# Fitting a minibinder to a ketosteroid isomerase-like protein

A surface that mixes greasy side chains with charges and exposed backbone poses a chemical problem: a binder must cover the nonpolar parts without leaving polar groups cut off from water and unpaired. Our target, a ketosteroid isomerase-like protein from Bacteroidota, presents such a site to a helical minibinder of 63 residues.

Target sequence: MSTKELVEKYFDAIINGRFEEISMYQSPSYVRWISGEGSWPFGGFQDEQRMAQIFGIIRERFPDGLKITINSIIVEGNKAVVQIRNYAKRIDGRIYDNQIVFLITVENGLITEQKEFLDTIMVNELFCGTLT

Starting binder: MSREDKSFMLYLLLMQMARAVVKGDTEKELEVGKKMAKLLGESDVEEVIKVAKKVIKEILENR

Computed backbone of the complex, before any changes:
Amino acid sequence: MSTKELVEKYFDAIINGRFEEISMYQSPSYVRWISGEGSWPFGGFQDEQRMAQIFGIIRERFPDGLKITINSIIVEGNKAVVQIRNYAKRIDGRIYDNQIVFLITVENGLITEQKEFLDTIMVNELFCGTLT
Amino acid sequence: MSREDKSFMLYLLLMQMARAVVKGDTEKELEVGKKMAKLLGESDVEEVIKVAKKVIKEILENR
């Protein structure tokens, strides 16, 4: 499977919430990083606790879920850049609409690193700010 | 617990199991396996661990 095919299948599984398929594409050494370390609560490397907290926030604040659109995929060697739009309506009617870029590293047919760059002002306000 | 919530939690546990297996951390394997068994409604923790390890081995061999 080419790097492009792997990344396409991986993001298709993410978009459709097929978590069992997501795990099939990830290395046991897989690491996830989100931009904004020191600037908002979820910037930096992600562990299980942080991933669970983010999922809980999504379930609580965005009950209709995230609507993810792939806008672009660029592949060079064992790396891919994936641009998405991540749209969600918050339970109070506010709109989350973030343009996100991922830098993906593939080793031995598995994803080993996922770095995510996004509008940290928007995500901090809508995921971590007040809901009233 | 919704099917989506259960699926996501199982995904997080499988990730933890994979890391423990690669490190050879058998204490962590048992800890994670107990959580997986509880989530799945299975009483045989050792069988759950065996199946999870088989999945992880297949991922690594398919690299």

Nothing here is measured; all structures and effects on binding are computed. Each round mutates the best design so far, initially the starting binder.

## Round 1: Q16L

Problem: Q16L, in binder helix 1, is predicted to impair recognition of the target. True?

Solution: True, predicted recognition falls sharply. Binder Q16 rests against target E48, whereas the leucine variant has no reliable modelled placement. A hydrocarbon may be a poor neighbour for that carboxylate. Q16 stays.

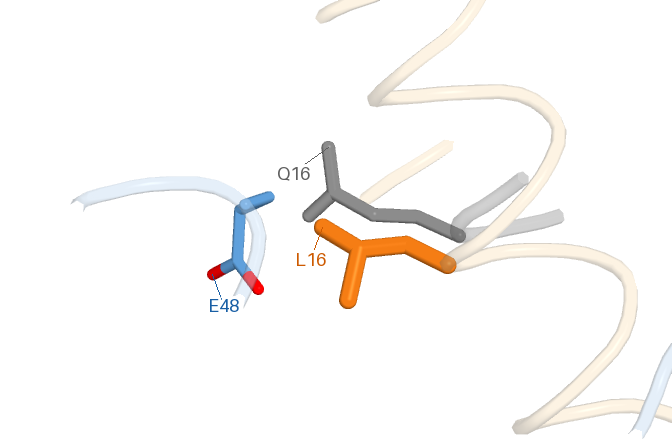
Q16L beside target E48, with the old side chain gray, the new one orange and the target residue blue. In every panel, a dashed line is a polar contact in that particular model; the discussion ignores those that don't recur across predictions.

## Round 2: R19F

Problem: After R19F, in helix 1, is the binder expected to attach better?

Solution: No, it is expected to attach far less well. Binder R19 hydrogen-bonds to the backbone of target Y30. A phenyl ring cannot donate that bond, which may be why the variant finds no convincing position.

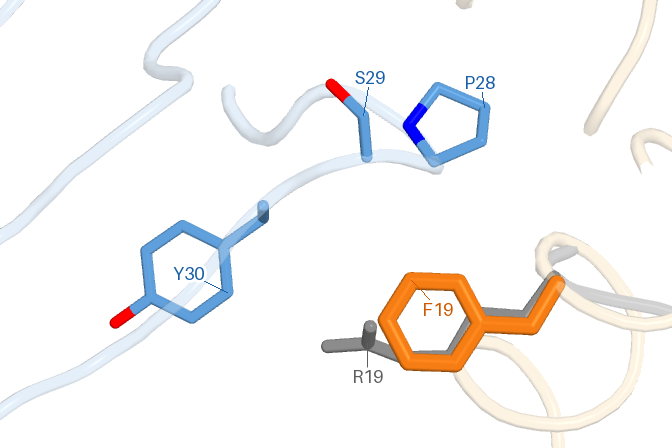
R19F laid onto the earlier pose, with target P28, S29 and Y30.

## Round 3: R19K

Problem: The R19K variant is a better predicted binder than the best design so far. Agree or disagree?

Solution: Disagree; the prediction is about equal. Lysine exchanges the bond to target Y30 for a salt bridge with target E48, so one polar contact seems to compensate for the other. With no gain, R19 stays.

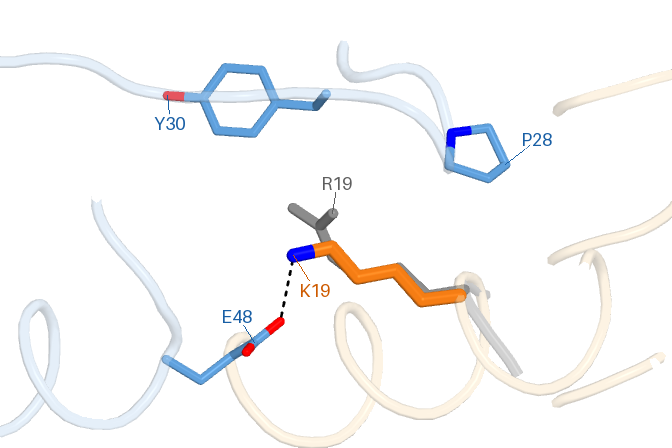
R19K with target P28, Y30 and E48.

## Round 4: F8L

Problem: F8L, in helix 1, would impair modelled recognition. True?

Solution: True, modelled recognition suffers greatly. Binder F8 nestles against target F19, M51 and F55, a nonpolar patch formed by helices. With leucine, the binder's placement becomes uncertain, suggesting that a smaller, branched side chain cannot replace the ring.

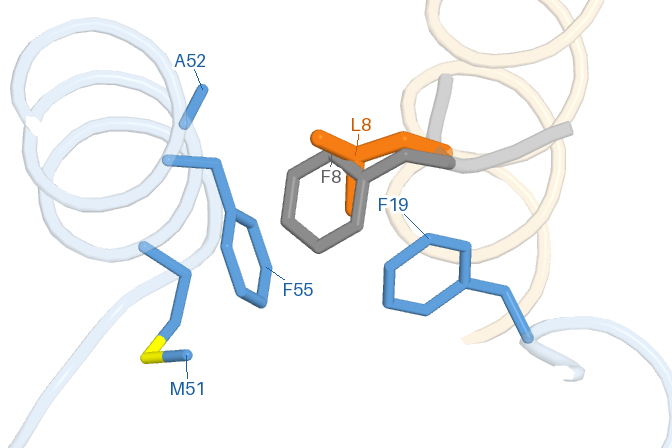
F8L with target F19, M51, A52 and F55.

## Round 5: Q16A

Problem: Could you say whether Q16A improves predicted attachment?

Solution: It does not; predicted attachment is much weaker. Alanine removes most of the side chain that meets target E48, and no dependable complex emerges. Since leucine also fares badly, glutamine's combination of reach and polarity probably matters.

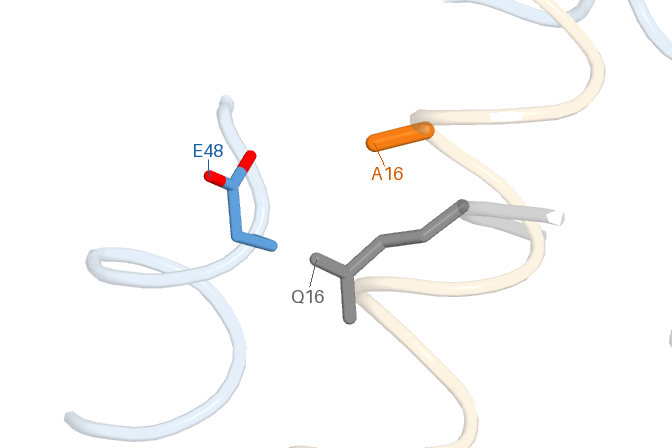
Q16A beside target E48.

## Round 6: V55Q

Problem: V55Q, in helix 3, gives a better predicted binder. Agree or disagree?

Solution: Agree, it is predicted to bind better. Binder V55 has no lasting target contact, and glutamine only grazes target M24, which hardly explains the gain.

Contacts also shift elsewhere. Binder E4 now meets target G17, binder S7 hydrogen-bonds to that glycine's backbone, and binder D5 leans on target R59. Binder S2 and E4 lose their polar links to R59. V55Q is carried forward.

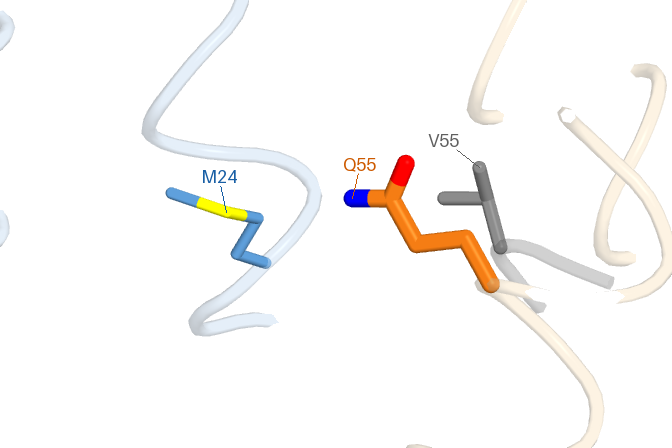
V55Q beside target M24.

## Round 7: M15Q

Problem: Adding M15Q, in helix 1, would impair predicted recognition. True?

Solution: True, predicted recognition declines relative to the V55Q design. Binder M15 lies against target Y30, while glutamine merely brushes target Q26, Y30 and E48. Binder R19 also loses a hydrogen bond to the backbone of target P28. Methionine's nonpolar thioether probably suits the tyrosine ring better than an amide does.

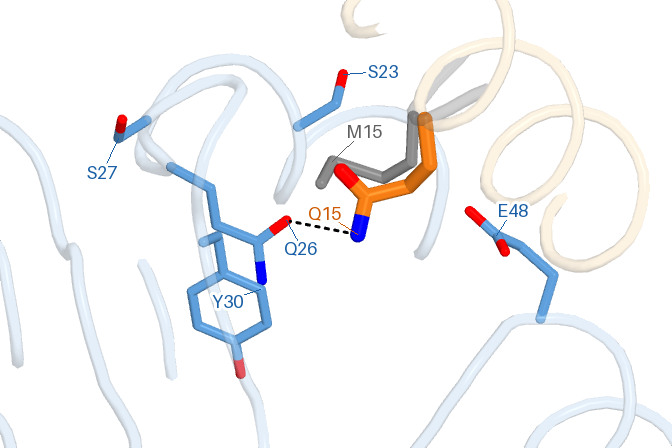
M15Q with target S23, Q26, S27, Y30 and E48.

## Round 8: F8L

Problem: With V55Q in place, is the binder expected to attach better after F8L?

Solution: No, expected attachment drops steeply. Phenylalanine still covers target F19, M51 and F55, and leucine again leaves the binding arrangement unresolved. The change in helix 3 does not appear to ease the need for this ring.

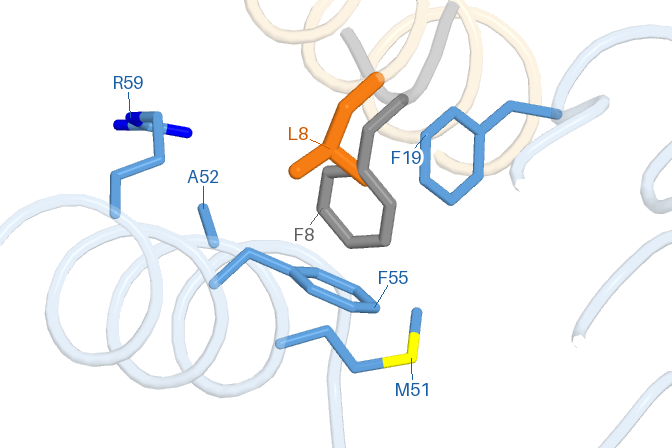
F8L with target F19, M51, A52, F55 and R59.

## Round 9: F8M

Problem: F8M beats the best design so far in predicted binding. Agree or disagree?

Solution: Disagree; predicted binding is far worse. Methionine is nonpolar and flexible, yet putting it in place of the ring that meets target F19, M51 and F55 yields no trustworthy complex. Together with leucine, it suggests that this patch prefers a broad aromatic face.

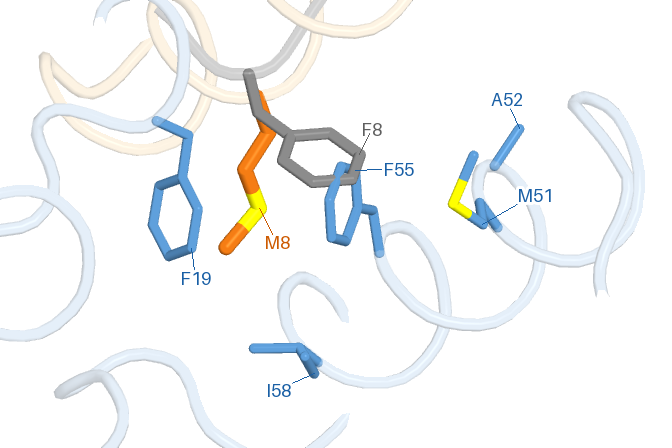
F8M with target F19, M51, A52, F55 and I58.

## Round 10: A18Y

Problem: A18Y, in helix 1, would impair computed recognition. True?

Solution: True, the computed loss is large. Binder A18 touches target P28 in a loop; tyrosine keeps that contact and adds target S27. However, binder L14 leaves target S23, binder M15 leaves target Y30, and binder R19 loses its bond to the P28 backbone. The rigid ring may prop the neighbouring helix surface away.

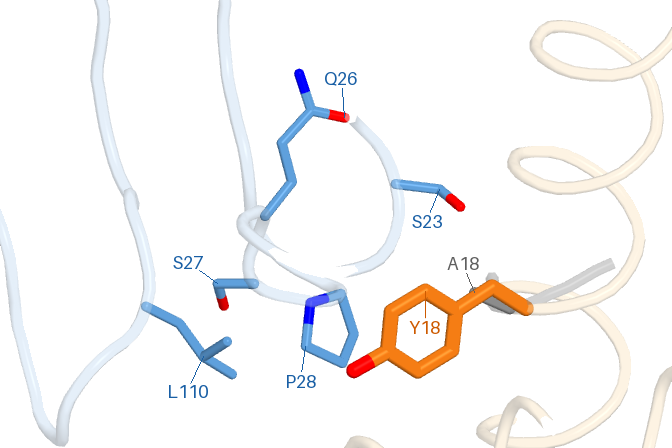
A18Y with target S23, Q26, S27, P28 and L110.

## Round 11: V22A

Problem: Would you expect better attachment after V22A, in helix 1?

Solution: No, modelled attachment is much poorer. Binder V22 sits against target P28, but alanine makes no consistent contact. A new contact between binder E4 and target F19 does not compensate. Valine's branches seem to supply the reach needed to cover the proline ring.

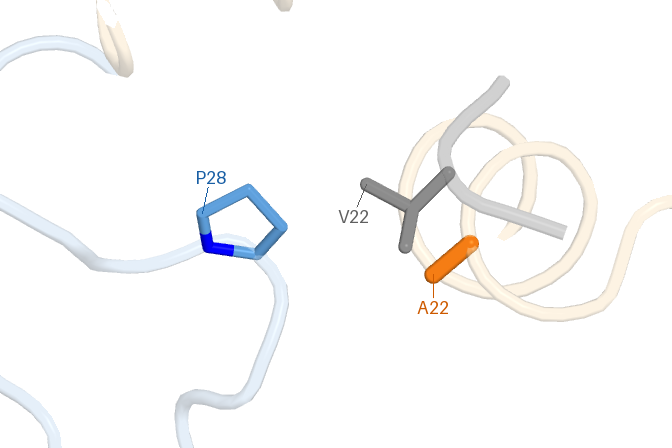
V22A beside target P28.

## Round 12: S7R

Problem: S7R, early in helix 1, makes a better predicted binder. Agree or disagree?

Solution: Disagree; it is predicted to bind worse. Binder S7 hydrogen-bonds to the target backbone at G17, F19 and E20, with further bonds to E20, including one between backbones. Arginine keeps serine's packing against F19 but replaces the network with a salt bridge to E20.

Binder E4, L10 and L14 also part from target G17, E20 and S23, respectively. The charge pair apparently cannot repay the lost close fit.

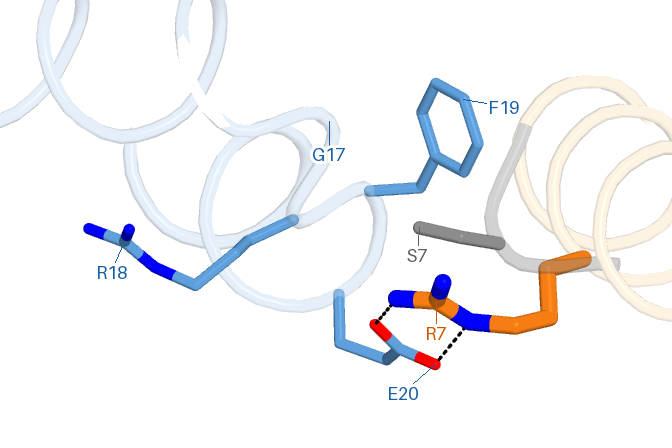
S7R with target G17, R18, F19 and E20.

## Round 13: R19L

Problem: R19L is predicted to impair recognition. True?

Solution: True, predicted recognition is severely impaired. In the V55Q design, binder R19 rests on target P28, hydrogen-bonds to the target backbone at P28 and Y30, and pairs with target E48. Leucine offers neither a side-chain donor nor a charge, and the variant cannot be placed reliably. Phenylalanine's similar result and lysine's tolerance point to a need for a positively charged donor.

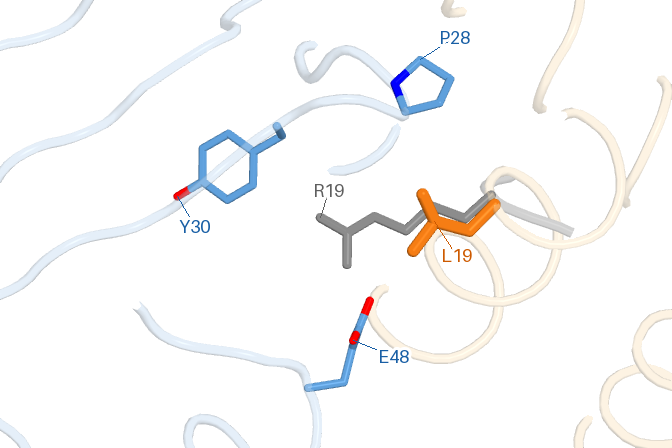
R19L laid onto the earlier pose, with target P28, Y30 and E48.

## Round 14: S7L

Problem: Is the binder predicted to attach better after S7L?

Solution: No, predicted attachment is far weaker. Leucine retains contact with target F19 but none of serine's hydrogen bonds, and binder E4, L10 and L14 lose the same contacts as with arginine. Both larger residues may crowd this spot, and leucine has no salt bridge to soften the cost.

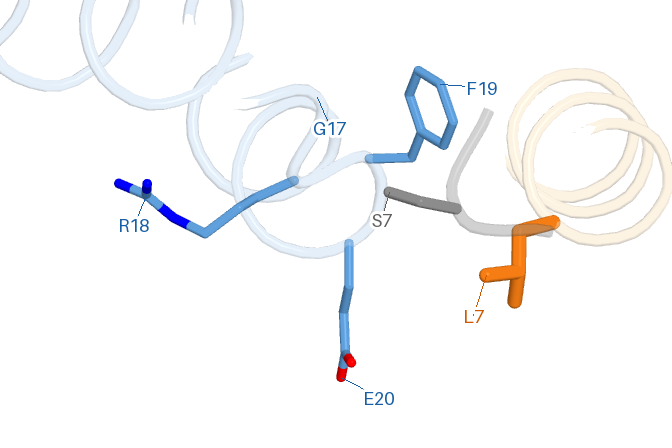
S7L with target G17, R18, F19 and E20.

## Round 15: A18K

Problem: The A18K variant is a better modelled binder than the best design so far. Agree or disagree?

Solution: Agree, modelled binding is far better. Lysine preserves alanine's contact with target P28 and adds hydrogen bonds to the backbones of target S23 and Q26 and to the S23 side chain. Unlike tyrosine, its slim, flexible chain can plausibly slip past the proline to reach these oxygens.

Binder S2 and E4 regain their links to target R59, and binder F8 adds target A52. Binder E4 and S7 let go of target G17, and binder D5 loses its packing against R59. A18K is carried forward with V55Q.

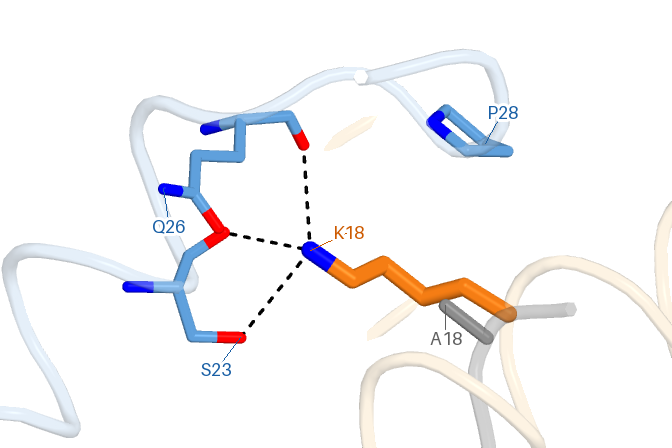
A18K with target S23, Q26 and P28.

## Round 16: M15Q

Problem: On the A18K/V55Q design, M15Q would impair predicted recognition. True?

Solution: True, predicted recognition worsens. Binder M15 now lies against target Y30 and M51. Glutamine instead hydrogen-bonds to target S23 and Q26, while binder Y11 loses contact with target M51. The new bonds seem worth less than the nonpolar packing they replace, so M15 stays.

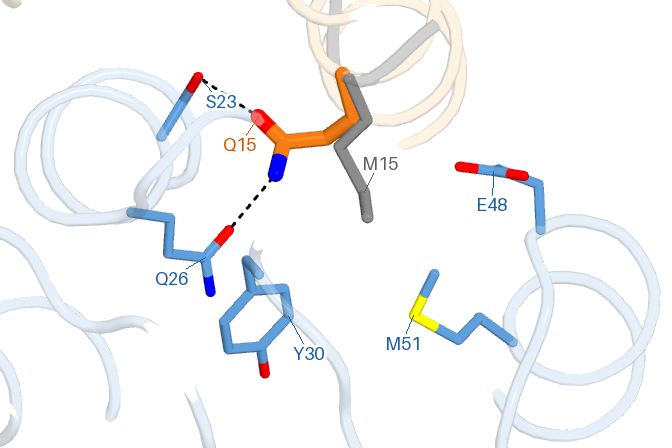
M15Q with target S23, Q26, Y30, E48 and M51.

## The resulting design

The best design overall is A18K/V55Q, predicted to bind far better than the start, with a confidently modelled interface.

Final sequence: MSREDKSFMLYLLLMQMKRAVVKGDTEKELEVGKKMAKLLGESDVEEVIKVAKKQIKEILENR

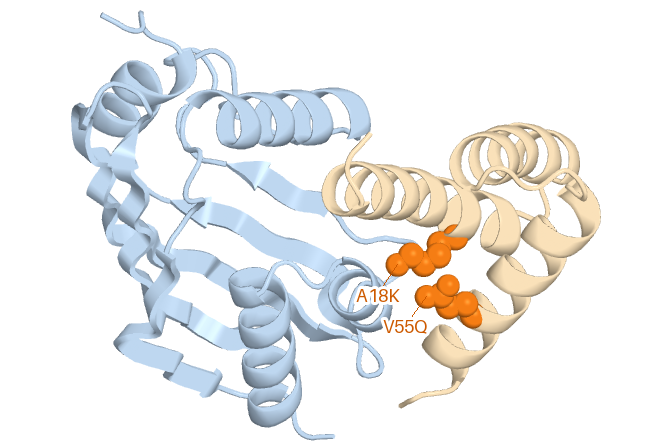
The final complex, with the target pale blue, the binder pale orange and the A18K/V55Q side chains as orange spheres.

## What this target wants

The predictions favor an interface carried mainly by binder helix 1. Its nonpolar contacts call for aromatic F8 against target F19, M51, A52 and F55, methionine at 15 against target Y30 and M51, and valine at 22 against target P28.

Its favored polar residues are K18, reaching target S23 and Q26, glutamine at 16 beside target E48, and arginine or lysine at 19 to pair with that acid. Serine is preferred at 7, at least before A18K, and glutamine at 55 in helix 3 helps for unclear reasons.

Other modelled contacts remain untested by mutation. Binder Y11 and L12 extend the packing around target M51; binder S2, E4 and D5 engage target R59; and binder I59, L60 and R63 together cover target M24, P28, N108 and L110.

The predictions advise against bulky replacements at binder position 7, losing the ring at 8, an amide at 15, nonpolar side chains at 16 or 19, tyrosine at 18, and shortening 22.